Engineer: The target is the addiction module antitoxin RelB from Geomonas: MGLLDQLRETARSQHDAVGLPAWLVEDILALCAAPSLTEGRTELLGLLLRQVEEFDSYAGAGCFGDSVSAATIEGTLNRLRGH

The starting nanobody, numbered sequentially along its chain, is: EVQLQASGGGLVQAGGSLRLSCAASGRTSSIFSMAWFRQAPGKEREFVTAILVEFDFASYTDSVKGRFTISRDNAKNTVYLEMNSLKPEDTAVYYCATALIPRSSSPRRVDGNDYWGQGTQVTVSS

A model of the two together, with the target as the first chain:
């Protein structure tokens, strides 16, 4: 299963399981449909996937180093969009 | 070029139901999403719901969740908005919109959509 397929499945799963916000899911799915933004970006896409997997709606309150906030994920999306 | 035709609006009492339709024609092979927005008098156009076509992923603004359902007929490039338990605050002109692939802007945003249909009026009386 490729990185984009994993990213799509994980974003949808995290939406259902831990409340990954719908606007983030939409942005991730849109990115996966835009080859011009993802081609050749394996390391950054890998980072995005890990962040989505580690998303926690309580990241600001968590003490664990593997918790990831919506803001962190949005930051990585912006890097993929050319920011 | 894509043309969108919205229909199904009308006058209904609070608690009632309506079904809106949005048919896409033209170059429909590039459609990424179809969305509904609404605009009440004196207010900005606001997001109601969208469906990401390829992924069959639907999302809703909080105020309509559980009451509105978006669905799609793939064979006809048509989306429907089933509106149940309507409230006076749902009164607005409803617009359908489409975003073509690949877009960096979310279809949830007005500027994330490329083509817009004519509005259809929904009026909910108390």
């Amino acid at each position: 299963m490729g990185l984009l397929d994993q990213l799509r499945e994980t974003a949808r799963s995290q939406h259902d399981a831990v409340g990954l916000p719908a606007w983030l899911v939409e942005d991730i799915l849109a990115l996966c449909a835009a080859p011009s933004l993802t081609e050749g970006r394996t390391e950054l896409l890998g980072l995005l996937l890990r962040q989505v997997e580690e998303f926690d709606s309580y990241a600001g309150a968590g003490c664990f180093g593997d918790s990831v906030s919506a803001a962190t994920i949005e930051g990585t999306l912006n890097r993929l969009r050319g920011h | 070029e894509v043309q969108l035709q919205a229909s199904g609006g009308g006058l209904v009492q609070a608690g009632g139901s309506l079904r809106l339709s949005c048919a896409a024609s033209g170059r429909t092979s590039s459609i990424f999403s179809m969305a509904w927005f609404r605009q009440a008098p004196g207010k900005e156009r606001e997001f109601v719901t969208a469906i990401l076509v390829e992924f069959d992923f639907a999302s809703y603004t909080d105020s309509v969740k559980g009451r509105f359902t978006i669905s799609r007929d793939n064979a006809k490039n048509t989306v429907y908005l089933e509106m149940n338990s309507l409230k006076p605050e749902d009164t607005a002109v409803y617009y359908c919109a489409t975003a073509l692939i690949p877009r960096s802007s979310s279809p949830r945003r007005v500027d994330g959509n490329d083509y817009w249909g004519q509005g259809t009026q929904v009026t909910v009386s108390s």

Analyst: All structures and outcomes here come from computation, not from measurement.

Engineer: The first trial is F32I. The binder's Phe32, in CDR1, rests against target Ala30 and Ala33. What is the effect on binding?

Analyst: Unfavourable: predicted binding suffers, and the model cannot place the binder reliably. Isoleucine may be too short to cover these small alanines. The starting design remains the parent.

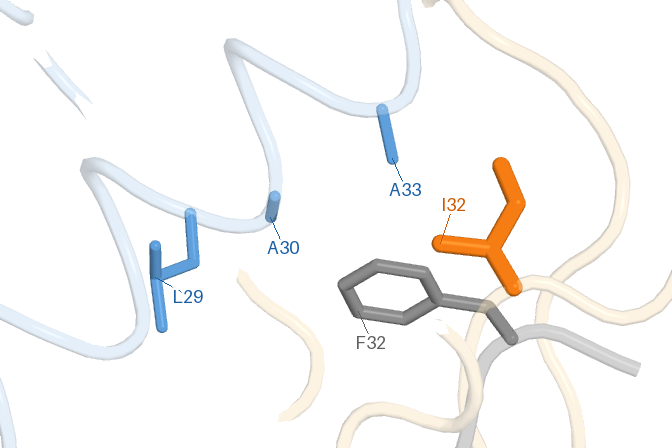
F32I near target Leu29, Ala30 and Ala33, with the old side chain gray, the new one orange and target residues blue. Only one of the repeated predictions is pictured each time, with dashes for its possible hydrogen bonds; the text counts only contacts that most of the models share.

Engineer: Leu52, in the binder's CDR2, touches target Glu26 and Leu29. How does L52I look?

Analyst: Promising: predicted binding improves, and this becomes the parent. Ile52 keeps those partners. Binder Phe32 now reaches target Leu29, binder Phe55 lies against target Arg12, and binder Arg103 forms a backbone hydrogen bond with target Ala33. Branching nearer the backbone may help the surrounding residues settle.

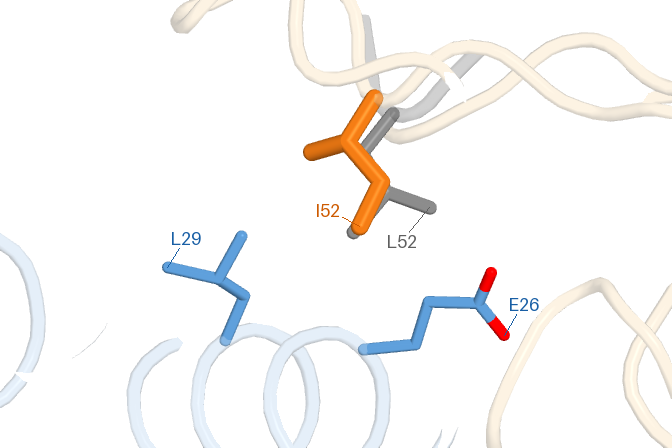
L52I beside target Glu26 and Leu29.

Engineer: The binder's Arg108, in CDR3, lies against target Trp23 and forms a salt bridge with Glu26. Is R108Y expected to increase affinity?

Analyst: No, a large decrease is expected, with no dependable pose. Tyrosine could cover a tryptophan, but lacks the charge to pair with glutamate. The parent stays.

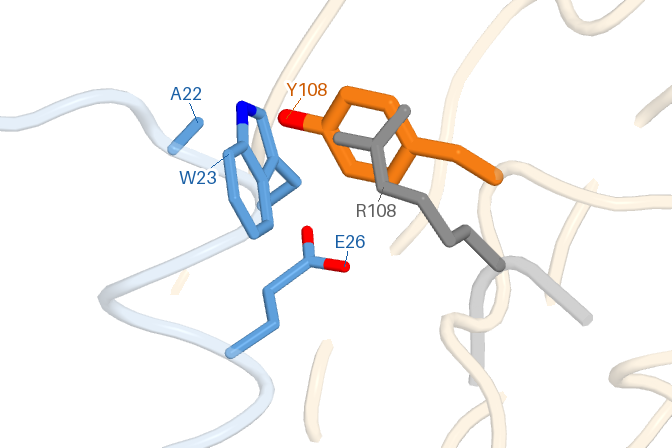
R108Y near target Ala22, Trp23 and Glu26.

Engineer: Next door, binder Pro107 only grazes target Glu26. Is P107V neutral?

Analyst: Yes, predicted binding is about the same, so the parent stays. Binder Val107 and Arg108 pack against target Glu26, but Ile52 loses touch with it. The hydrogen bonds from binder Ser106 to Glu26 and Arg103 to target Ala33 also go. Gains and losses seem to cancel.

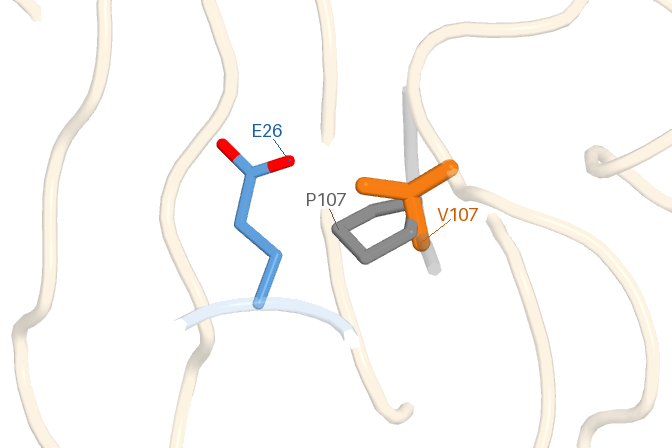
P107V beside target Glu26.

Engineer: Is R108I an upgrade over the parent, whose arginine meets target Trp23 and Glu26?

Analyst: No, it's a large predicted downgrade, without a reliable placement, and is dropped. Neither an aromatic nor an aliphatic replacement serves, suggesting that arginine's charge and reach matter.

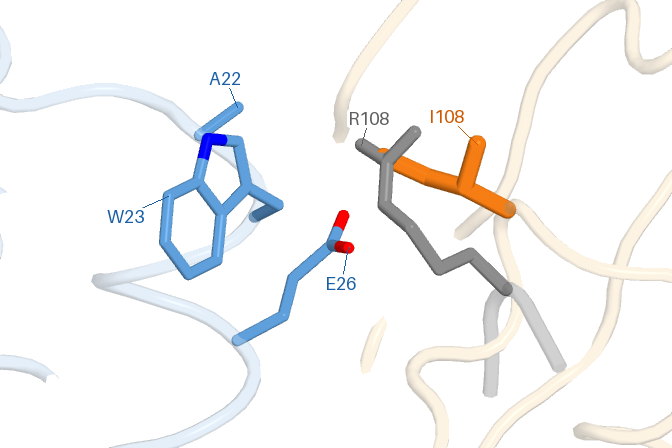
R108I near target Ala22, Trp23 and Glu26.

Engineer: Binder Ser59, in CDR2, hydrogen-bonds to target Glu26. How would you characterise S59G?

Analyst: Unfavourable: modelled binding weakens, and serine stays. Glycine makes only glancing contact with target Ala22 and Glu26. Losing the hydroxyl, and with it the hydrogen bond, is the likely cost.

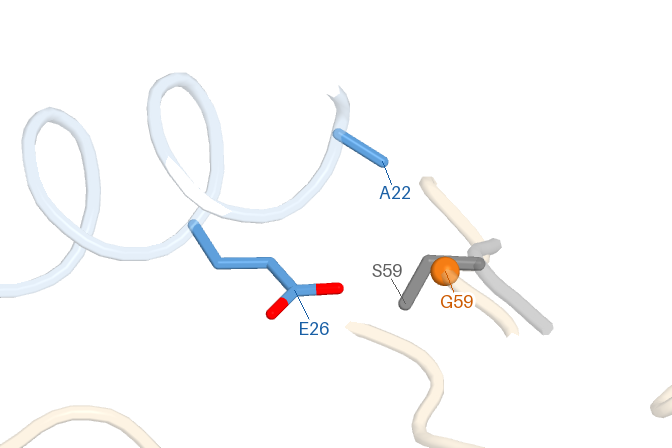
S59G near target Ala22 and Glu26.

Engineer: Ile101, in the binder's CDR3, just brushes target Ala33. How does I101D look?

Analyst: Very promising: predicted binding improves greatly, giving a new parent. Yet Asp101 has no consistent target contact. Binder Phe55 gains target Ala33, and binder Pro102 packs against Ala30 and Ala33, while the contacts that Phe32, Phe55 and Arg103 acquired with L52I disappear. The loop may sit differently, but contacts alone don't explain so large a gain.

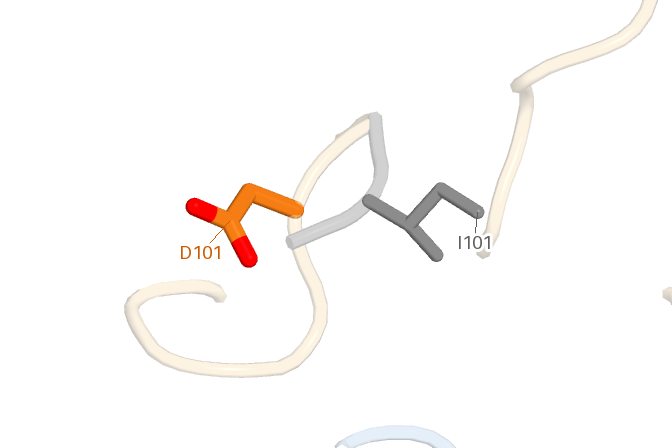
I101D with the old binder laid onto the new pose and no target residue close enough to draw.

Engineer: The binder's Phe55, in CDR2, touches target Arg8, Leu29 and Ala33, and has a backbone hydrogen bond to Arg12. Should F55D increase affinity?

Analyst: Yes, an increase is expected, and the edit is carried forward. Asp55 forms a salt bridge with target Arg8, keeps the backbone bond and packs against Arg12 and Leu29. Binder Glu54 also pairs with Arg8, and binder Phe32 regains Leu29. A small acid apparently suits this positively charged patch.

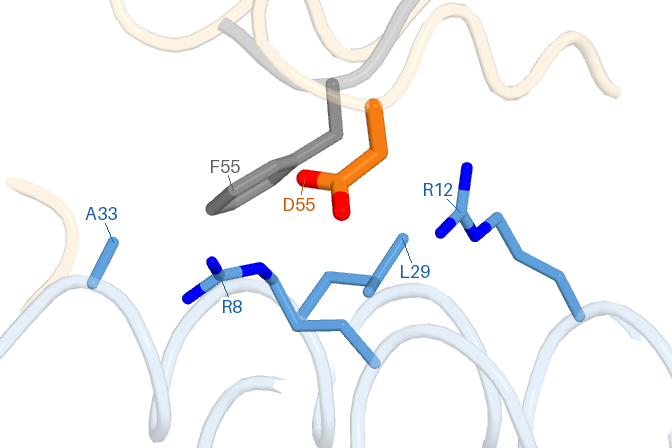
F55D among target Arg8, Arg12, Leu29 and Ala33.

Engineer: Phe57, also in the binder's CDR2, nestles among target Arg12, His15, Ala22, Val25, Glu26 and Leu29. Is F57L a neutral change?

Analyst: No, it's predicted to be severely detrimental, leaving the binder's position uncertain. Leucine is hydrophobic too, but probably cannot fill the space a flat ring occupies. The parent stays.

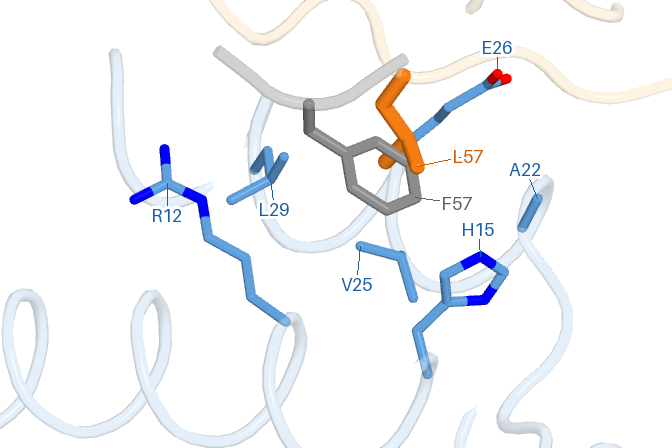
F57L among target Arg12, His15, Ala22, Val25, Glu26 and Leu29.

Engineer: Is F57M, in that same site between the target's helices, an upgrade?

Analyst: No, it's a steep predicted downgrade with no trustworthy pose, so phenylalanine stays. Methionine has length, but its flexible chain presumably cannot stand in for a broad, rigid face.

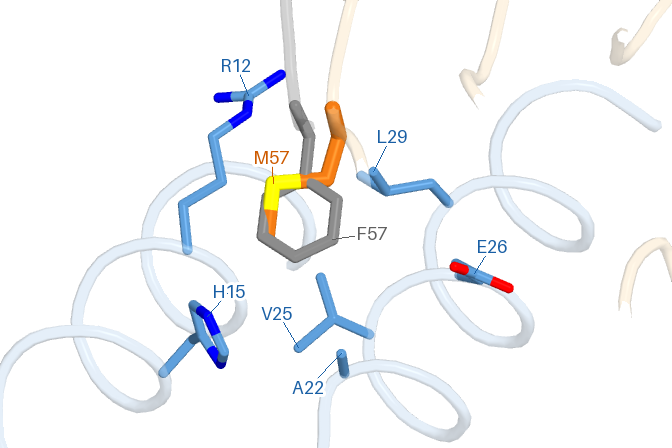
F57M among target Arg12, His15, Ala22, Val25, Glu26 and Leu29.

Engineer: Binder Asp55 pairs with target Arg8 and touches Arg12 and Leu29. What does D55E do?

Analyst: It's unfavourable: computed binding suffers, and aspartate stays. Glu55 forms salt bridges with both target arginines and retains the backbone bond and Leu29 contact. However, binder Glu54 loses Arg8 and binder Phe32 loses Leu29. The longer acid may gain its extra pairing at its neighbours' expense.

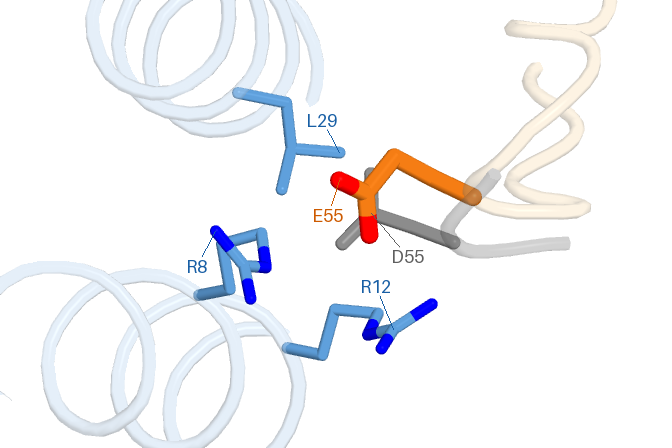
D55E near target Arg8, Arg12 and Leu29.

Engineer: How does D55W look, replacing that same partner of target Arg8?

Analyst: Poor: predicted binding deteriorates, and the parent stays. Trp55 lies against target Arg8, Leu29 and Ala33 and keeps the backbone bond, much as phenylalanine does. Binder positions 54 and 55 both lose their salt bridges, and Phe32 loses Leu29. Short length and negative charge together seem to fit best.

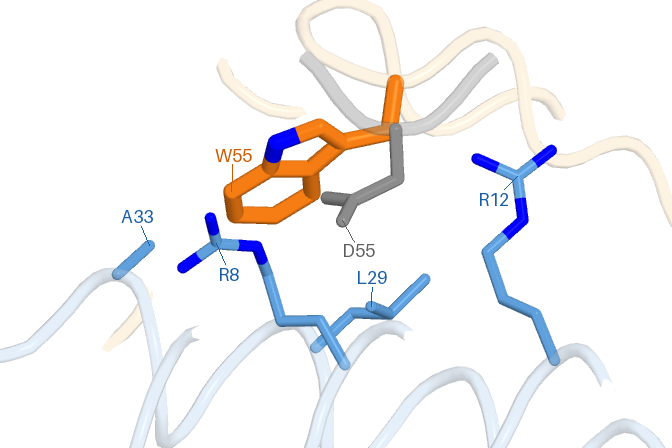
D55W among target Arg8, Arg12, Leu29 and Ala33.

Engineer: Binder Ile52 contacts target Glu26 and Leu29. Is reverting it with I52L expected to raise affinity?

Analyst: No, a decrease is expected, so isoleucine stays. Leucine touches the same residues, but binder Phe32 again lacks its contact with target Leu29. This mirrors the earlier swap and suggests that side-chain shape here influences nearby packing.

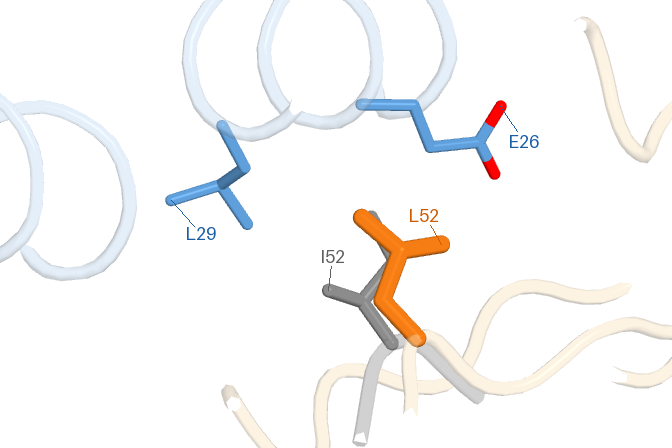
I52L beside target Glu26 and Leu29.

Engineer: The binder's Phe32 now covers target Leu29, Ala30 and Ala33. Is F32R neutral?

Analyst: No, it's highly detrimental in the prediction, and no convincing pose emerges. Arginine brings charge to a nonpolar patch and, like isoleucine, lacks the aromatic ring that seems to suit it. The parent stays.

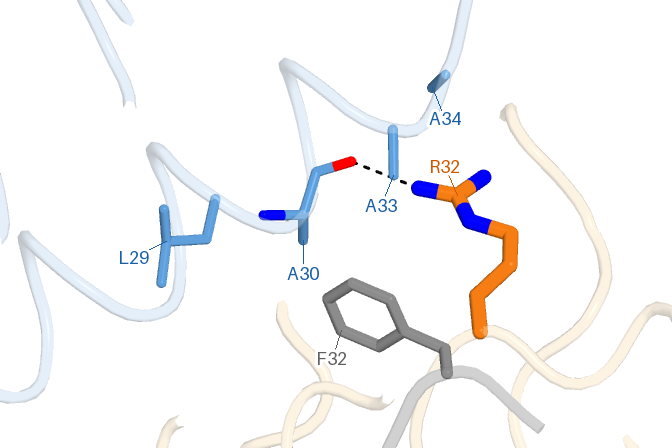
F32R near target Leu29, Ala30, Ala33 and Ala34.

Engineer: Glu54, in the binder's CDR2, forms a salt bridge with target Arg8. Is E54W an upgrade?

Analyst: No, it's a predicted downgrade and isn't kept. Trp54 spreads over target Arg8, Leu29, Cys32 and Ala33, and binder Asp55 gains a salt bridge to Arg12. But glutamate's pairing is gone, and binder Phe32 loses Leu29. The added surface apparently doesn't compensate.

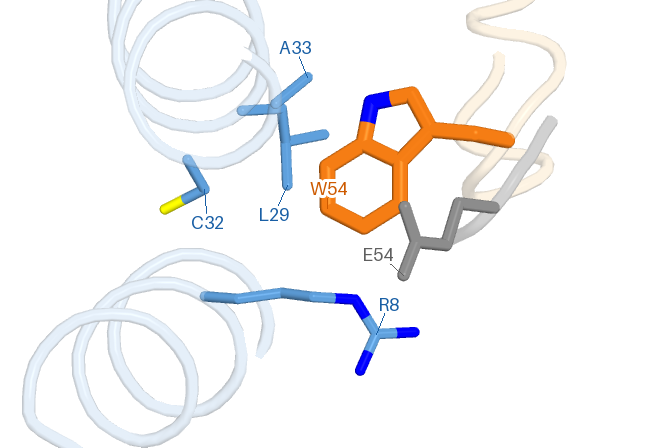
E54W among target Arg8, Leu29, Cys32 and Ala33.

Engineer: What is the effect of F57V, where the binder's ring touches target His15, Val25 and their surroundings?

Analyst: Very unfavourable: predicted binding falls sharply, with no reliable placement. Valine is smaller still than leucine and probably leaves much of the site empty. The parent stays.

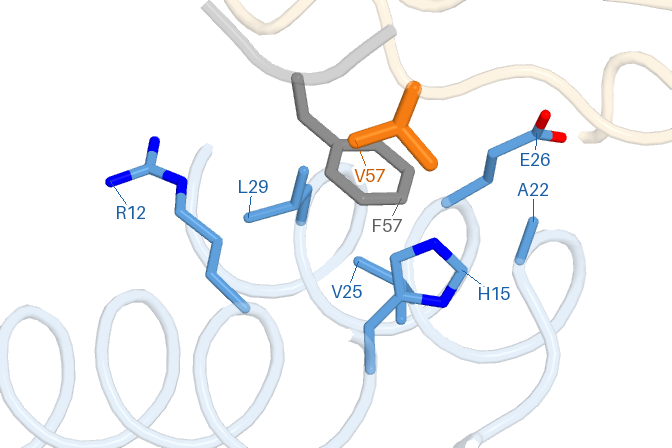
F57V among target Arg12, His15, Ala22, Val25, Glu26 and Leu29.

Engineer: How does F57Y look against those same target residues?

Analyst: Very poor: modelled binding deteriorates greatly, the pose is uncertain, and the edit is dropped. A ring alone is therefore not enough. The added hydroxyl may crowd the site or be buried without a partner, though no dependable contacts confirm this.

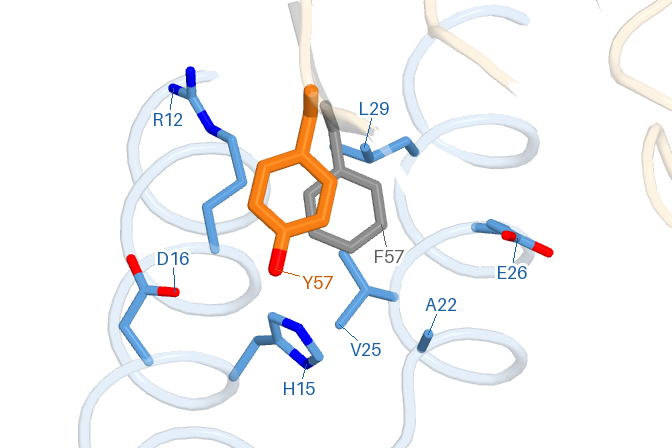
F57Y laid onto the parent's pose, among target Arg12, His15, Asp16, Ala22, Val25, Glu26 and Leu29.

Engineer: Which design comes out best overall?

Analyst: The one carrying L52I+F55D+I101D. It is predicted to bind far better than the start, with a confidently modelled interface.

Its sequence is: EVQLQASGGGLVQAGGSLRLSCAASGRTSSIFSMAWFRQAPGKEREFVTAIIVEDDFASYTDSVKGRFTISRDNAKNTVYLEMNSLKPEDTAVYYCATALDPRSSSPRRVDGNDYWGQGTQVTVSS

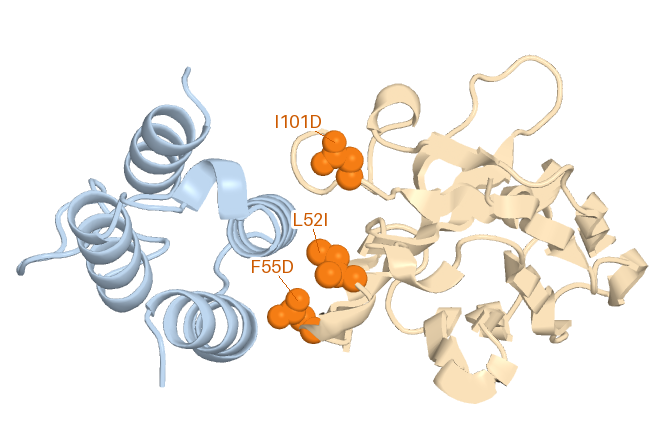
The whole final complex, with the target pale blue, the binder pale orange and side chains differing from the start as orange spheres.

Engineer: What does this target want from a binder?

Analyst: The predictions favor nonpolar packing on its helices, supported by well-placed charges. Binder position 57 wants phenylalanine among target His15, Val25 and Leu29. Position 32 wants it too, over Leu29, Ala30 and Ala33, and position 52 prefers isoleucine to leucine.

Target Glu26 is best met by binder Ser59 and Arg108, the latter also lying against Trp23. Target Arg8 favors the binder's Glu54 and short Asp55. In CDR3, aspartate is preferred at 101 despite making no steady contact, while Pro102 covers target Ala30, Ala33 and Ala34, and Arg103 touches Leu37.

The predictions argue against replacing either phenylalanine, even conservatively, removing Glu26's polar partners, or putting bulky side chains at 54 and 55. More contacts at one position need not mean better predicted binding when its neighbours lose theirs.